Mutations in a minibinder against a Bradyrhizobium effector-binding domain-containing protein

The target was an effector-binding domain-containing protein from Bradyrhizobium, possibly represented by a single domain. Its site combined nonpolar and charged residues on helices and strands with a loop rich in small side chains.

Target sequence: MIEPLRVLQTKPQLTAVIPIAVPREDIRKVMGPGLTELKAAVAAQNVVVTGPWFTHHVRNPGEIFDFEICLPVATLVAPVNRVKPGQRPAMNIVQTTYHGGYEGLGGAWEEFIGMIRAAGHRTVDGLYEAYAVGPEASADPKAWRTVLSKELVEV

Starting binder, 71 residues: SKKEEKKIEKEIAKEGLELLEKKDLEPEEVFEKLIKKFGKAAKKIKKIFGGYDKYLFEYNIKELFKLLLKS

Structure prediction before any mutation:
Amino acid sequence: MIEPLRVLQTKPQLTAVIPIAVPREDIRKVMGPGLTELKAAVAAQNVVVTGPWFTHHVRNPGEIFDFEICLPVATLVAPVNRVKPGQRPAMNIVQTTYHGGYEGLGGAWEEFIGMIRAAGHRTVDGLYEAYAVGPEASADPKAWRTVLSKELVEV
Amino acid sequence: SKKEEKKIEKEIAKEGLELLEKKDLEPEEVFEKLIKKFGKAAKKIKKIFGGYDKYLFEYNIKELFKLLLKS
């Protein structure tokens, strides 16, 4: 289930990122190793993580997944291997929170996009998916929270 | 019963961590073996990570299994 739509303006957020572009069938092979590499690099540099990890898809997912694995951080990382410093800029977004296991995220996105359309919003291609509460925090998937966001085209 | 379900979940989590760490198996292979041994209980746990397999990766599985062992 998803919460009602929220429209809000975000603050700038420093990130450490790994950019990835792969065919859809390869996403499961790269997500885990990428997240592990990113977390290890941030820890090795003693950079403080300031929130949950998220993915930023630069275009809506399709046959190619073109995205960044992101960790919000207090200070910039130095580049190492695939790991780069980044920033999520201040944006106007439309957002919701999905409650449940990850098997329901596809349906949650479909419902969310339908709600965005019904509200008359125009959005930038791409999306953000933030794993606010996941398997690291609770063994009960009913307690999991995934934040879904899209950038608004117009103010 | 919920007590039996928790016991089975702990057994699945223990064996799953051994397969990931000691046998160095990929997550899909780990769940193939767990489903063969524990049936529906392991299938239910795998399903949490979605039908797209996007979230079926070592970090997510390890974190879940660690919590199941503690419970």

All structures and effects on binding came from computational prediction, and none from laboratory measurement.

In the starting model, binder Ile48 and Phe49 on helix 3 met target Tyr102 and Trp144. The following binder loop, carrying Lys54, Tyr55 and Phe57, covered a surface that included target Met31, Leu35, Glu129 and Tyr131. Binder helix 4 ran along the target loop from Pro135 to Ala139. Each design was made from, and compared with, the best so far, called the incumbent.

(1) Glu63→Asp made the starting design a far poorer predicted binder. On helix 4, Glu63 had rested against target Pro135 and Glu136, whereas the variant could not be placed reliably. Aspartate keeps the charge but is one methylene shorter and less suited to helices, so reach or helix stability may have suffered.

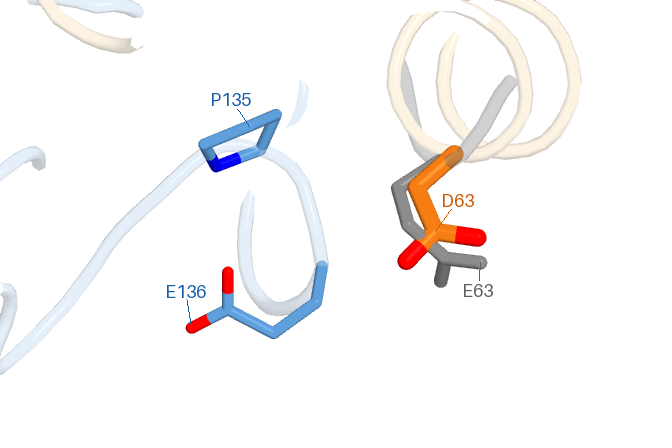
Glu63→Asp overlaid on the earlier pose beside target Pro135 and Glu136, with the old side chain gray, the new one orange and target residues blue. Throughout, dashed lines are the polar contacts of just the one model drawn; the text follows the consensus of the predictions, so the two can differ.

(2) With Leu64→Tyr, predicted affinity rose, and this design became the incumbent. Leucine at this helix 4 position had touched only target Ala139. Tyrosine also reached Pro135 and Trp144 and hydrogen-bonded to the Ala139 backbone. The larger ring and its hydroxyl probably anchored the helix better, outweighing the contacts lost by binder Glu63 and Leu68.

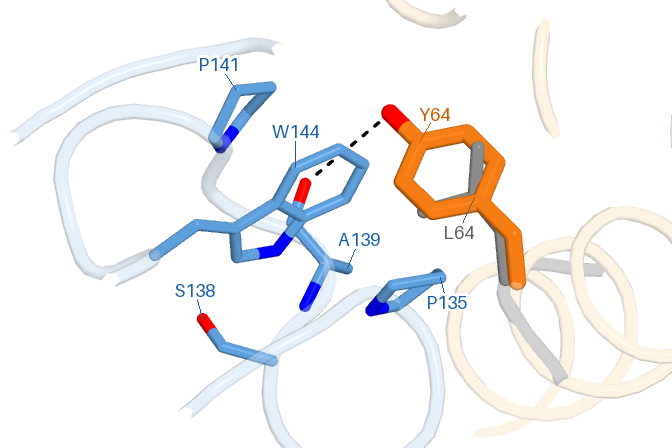
Leu64→Tyr among target Pro135, Ala139 and Trp144.

(3) Ile48→Lys with Lys54→Ser was predicted to bind far more weakly, and no dependable complex emerged. Binder Ile48 had lain against target Pro141 and Trp144, while binder Lys54 had contacted target Ile27, Met31 and Phe65 and formed a salt bridge with Glu129. Either a new charge on a nonpolar patch or the shortened loop residue could have been responsible.

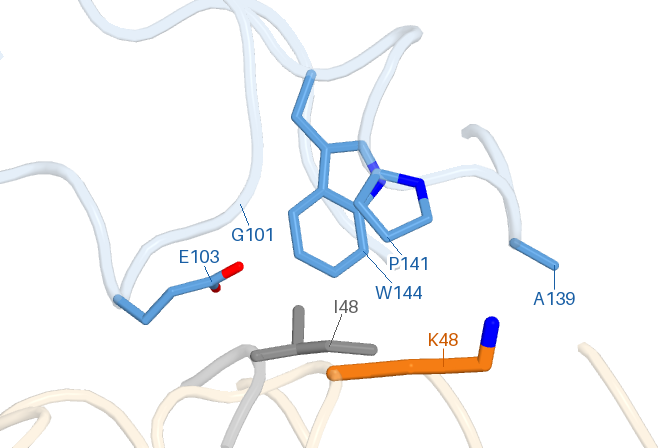
Ile48→Lys near target Glu103, Pro141 and Trp144.

(4) Phe57→Lys and Asn60→Phe together caused a large fall in predicted affinity. Binder Phe57 had nestled among target Met31, Gly32, Leu35 and Trp53, but lysine found no lasting partner. On helix 4, Phe60 kept asparagine's contact with target Pro135 and added Trp53, Tyr102 and Tyr131. The binder shifted, separating its Lys54 from target Glu129 and its Tyr55 from target Tyr102. The new contacts apparently did not repay these losses.

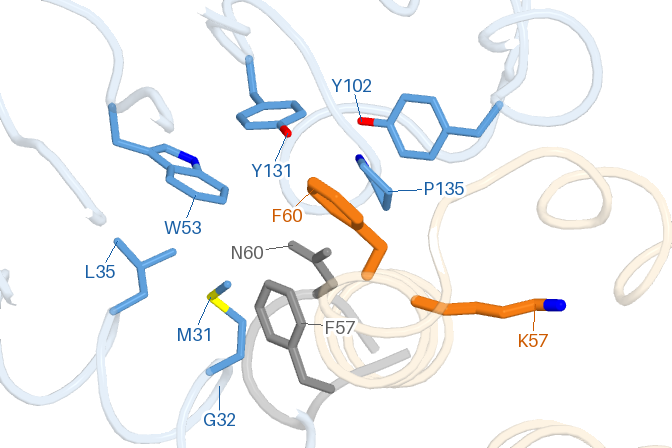
Phe57→Lys and Asn60→Phe with target Met31, Leu35, Trp53, Tyr102 and Pro135.

(5) Combining Ile48→Met with Tyr64→Lys gave a much poorer predicted binder of uncertain orientation. Both original residues had bordered target Trp144. Lysine removed the ring introduced in design 2, and methionine replaced a branched side chain with a more flexible one, but their effects could not be separated.

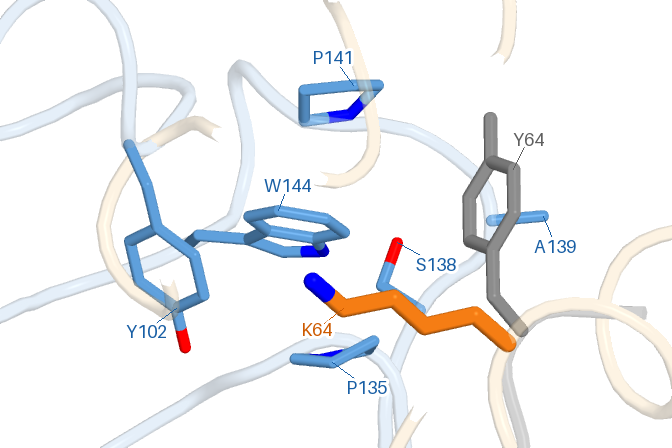
Tyr64→Lys superimposed on the earlier pose, near target Pro135, Ala139 and Trp144.

(6) After Asp53→Tyr, predicted affinity fell sharply. Asp53, in the binder loop, had lain against target Arg28, and the variant had no well-defined placement. Exchanging a small acid beside arginine for a bulky neutral ring may have removed a favorable charge pairing or distorted the loop.

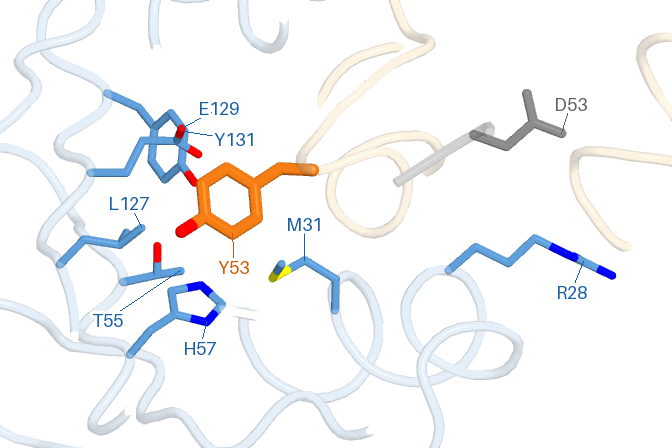
Asp53→Tyr laid onto the earlier pose, with target Arg28, Met31 and Glu129.

(7) The Gly50→Lys design was predicted to bind much more weakly. Gly50 in the binder loop had only grazed target Tyr102 and Glu103, so its contacts did not explain why the variant lacked a reliable pose. The turn out of helix 3 may have depended on glycine's small size or backbone freedom.

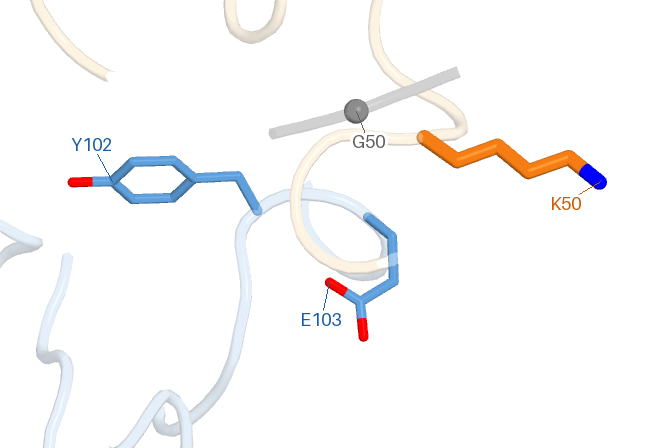
Gly50→Lys beside target Tyr102 and Glu103.

(8) Phe49→Val lowered predicted affinity steeply. From helix 3, the phenyl ring had spanned target Tyr102, Pro135 and Trp144, and without it the complex was not modelled with confidence. Valine is also nonpolar, but was probably too short to bridge these rings.

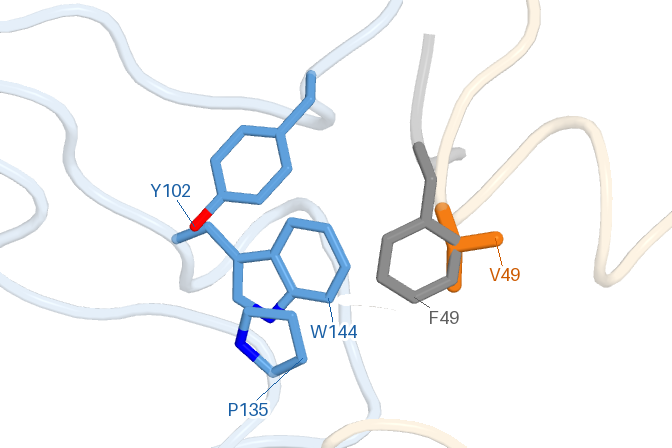
Phe49→Val among target Tyr102, Pro135 and Trp144.

(9) Ile48→Tyr produced a better predicted binder and was carried forward alongside Tyr64. The new residue retained the packing against target Pro141 and Trp144 and the backbone hydrogen bond with Tyr102, although the one with Glu103 disappeared. Elsewhere, binder Lys47 reached target Glu103, binder Asp53 formed a salt bridge with target Arg28, and binder Leu68 regained target Ala139. The gain may have come from these adjustments or from a flat ring fitting better against proline and tryptophan.

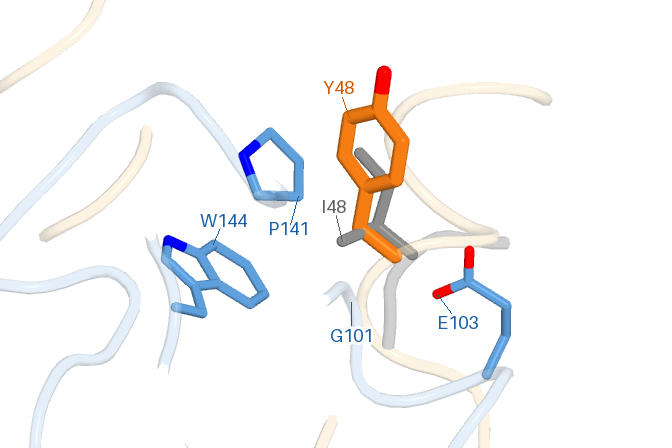
Ile48→Tyr with target Glu103, Pro141 and Trp144.

(10) With Lys54→Gly, predicted affinity fell. In the incumbent, this lysine no longer paired with target Glu129 but still leaned on Ile27 and Met31, whereas glycine merely brushed Ile27 and Arg28. Losing the hydrocarbon portion of lysine plausibly cost packing and loosened the binder loop.

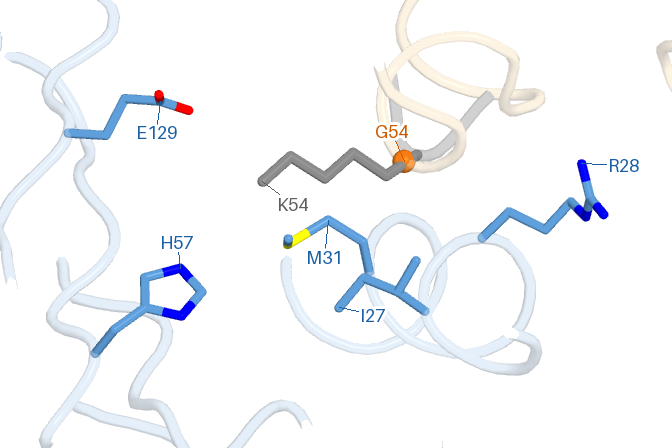
Lys54→Gly near target Ile27, Arg28 and Met31.

(11) Lys54→Gly combined with Leu67→Ile was predicted to bind more tightly, and both mutations entered the incumbent. Gly54 again made almost no contact. On helix 4, Leu67 had covered target Glu136, Ala137 and Ser138, while isoleucine covered Ala137, Ser138 and Ala139. Because Gly54 alone had been unfavorable, the comparison pointed to Ile67, whose branching may have fitted this run of small residues better. Ile67 was not tried with Lys54 retained.

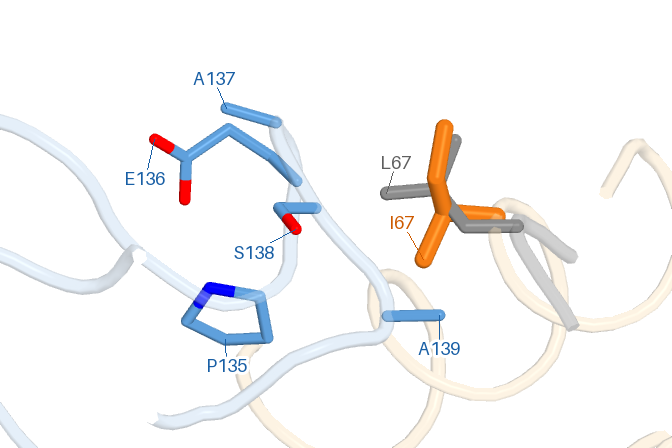
Leu67→Ile along the target loop from Pro135 to Ala139.

(12) Gly50→Met with Tyr55→Lys yielded a poorer predicted binder. Binder Tyr55 had sat against target Tyr102, Leu105 and Tyr131 and hydrogen-bonded to Glu129, whereas lysine contacted Glu25 instead. Binder Met50 gained a backbone hydrogen bond with target Glu103. Vacating the tyrosine site seemed a plausible cost, although neither mutation was examined alone.

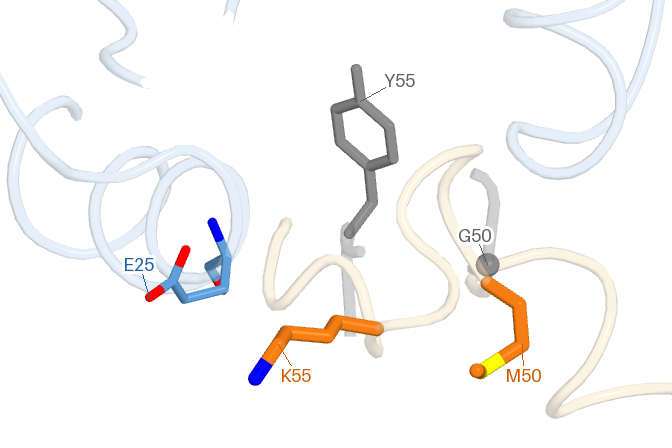
Tyr55→Lys and Gly50→Met with target Glu25, the old binder overlaid on the new pose.

(13) When Glu63→Lys was paired with Tyr64→Trp, predicted affinity dropped greatly, and the binding mode became uncertain. Binder Glu63 had touched target Glu136, so lysine might have seemed electrostatically suitable. Tryptophan, however, is bulkier than tyrosine and lacks the hydroxyl that presumably bonded to target Ala139. Either mutation could have unsettled helix 4.

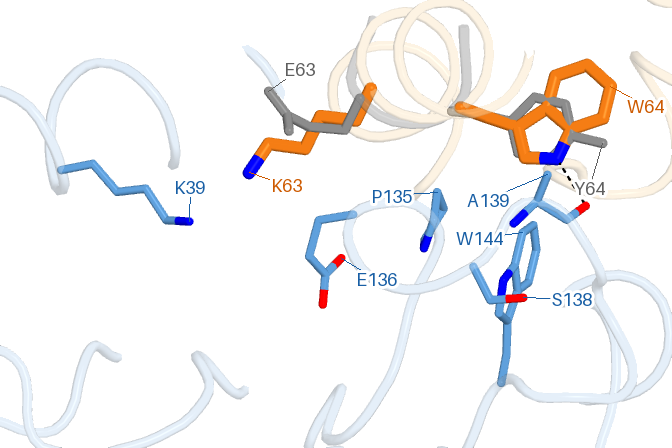
Glu63→Lys and Tyr64→Trp near target Glu136, Ala139 and Trp144.

(14) The design carrying Phe57→Asn and Glu63→Ile was predicted to bind more weakly. Asparagine kept only target Gly32, giving up Met31, Leu35 and Trp53, while isoleucine held target Glu136 and added Pro135. As in design 4, the result was consistent with a need for nonpolar bulk at binder position 57, but a second mutation again clouded the attribution.

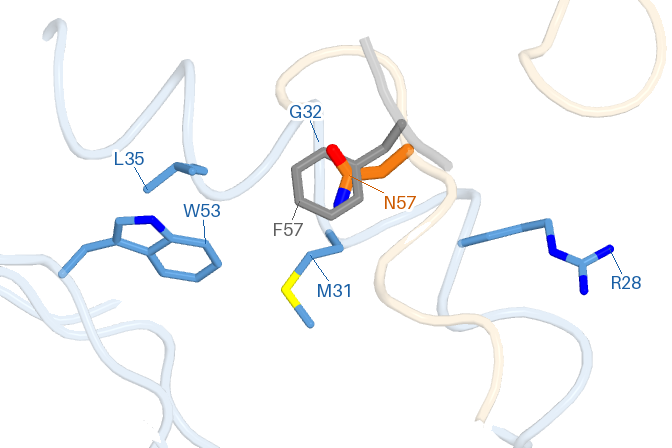
Phe57→Asn facing target Met31, Gly32, Leu35 and Trp53.

(15) Tyr48→Asn resulted in a far poorer predicted binder with no trustworthy placement. Asparagine could in principle have made the same backbone hydrogen bond with target Tyr102. The loss therefore suggested that a small polar side chain could not replace the ring covering target Pro141 and Trp144.

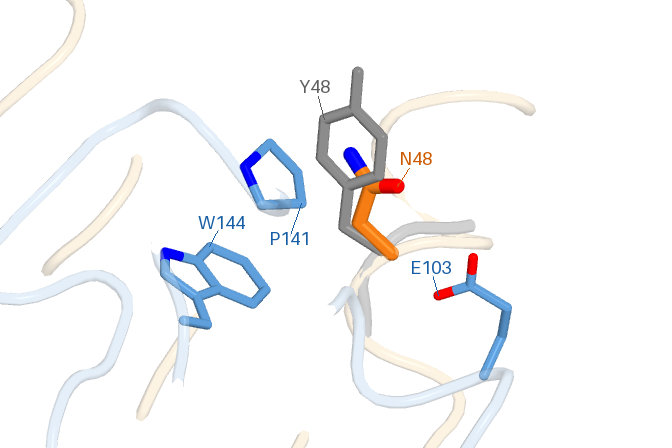
Tyr48→Asn beside target Glu103, Pro141 and Trp144.

(16) Gly50→Leu together with Ile67→Phe brought predicted affinity far below the incumbent's and left the pose unresolved. Leucine may have strained the binder turn beside target Tyr102 and Glu103, or phenylalanine may have been too large for the stretch from Ala137 to Ala139 that isoleucine had covered.

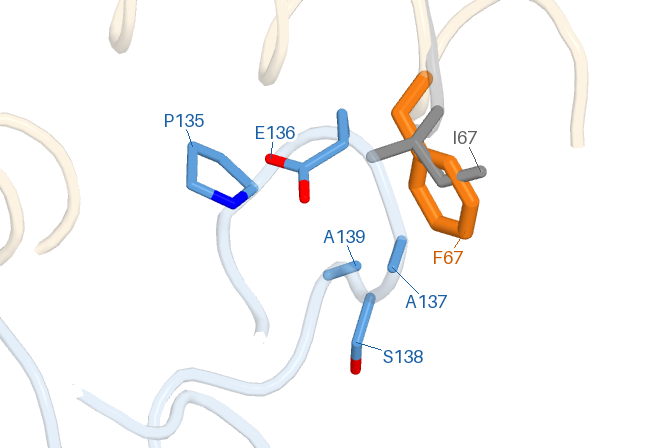
Ile67→Phe alongside target Ala137, Ser138 and Ala139.

Design 11 was the best overall. It carried Ile48→Tyr, Lys54→Gly, Leu64→Tyr and Leu67→Ile, had a confidently modelled interface, and was predicted to bind far more tightly than the start.

Final binder sequence: SKKEEKKIEKEIAKEGLELLEKKDLEPEEVFEKLIKKFGKAAKKIKKYFGGYDGYLFEYNIKEYFKILLKS

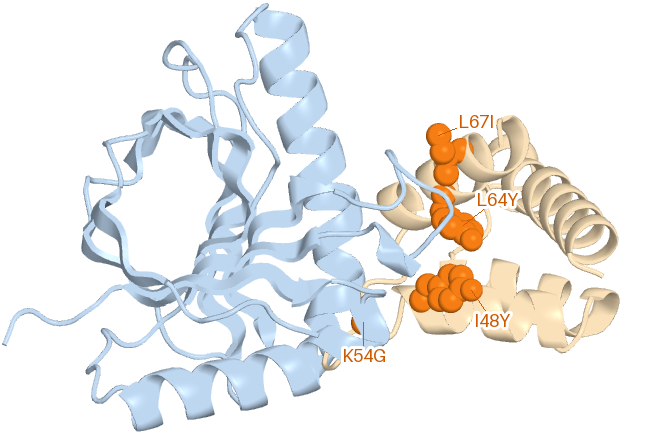
The whole final complex, with the target pale blue, the binder pale orange and side chains that differ from the start as orange spheres.

The predictions favored a binder that grouped aromatic rings around target Trp144. Binder Tyr48 also covered target Pro141, binder Phe49 reached target Tyr102 and Pro135, and binder Tyr64 added a hydrogen bond to the target Ala139 backbone. Along that same target loop, isoleucine was preferred to leucine at binder position 67, and glutamate to aspartate at 63. On the less direct evidence of paired mutations, the binder loop was best served by Tyr55, combining packing with a hydrogen bond to target Glu129, and by Phe57 on the nonpolar patch at target Met31 and Leu35. Binder Glu28, paired with target Arg28, and binder Tyr59, against target Leu35 and Lys39, also belonged to the interface but were never varied.

The predictions disfavored designs that exchanged the interface rings for small or charged residues, replaced binder Gly50 with a long side chain, or put tyrosine in place of binder Asp53. Gly54 was carried along despite being unfavorable alone, so a side chain able to reach target Ile27 and Met31 remained the better-supported choice at that position.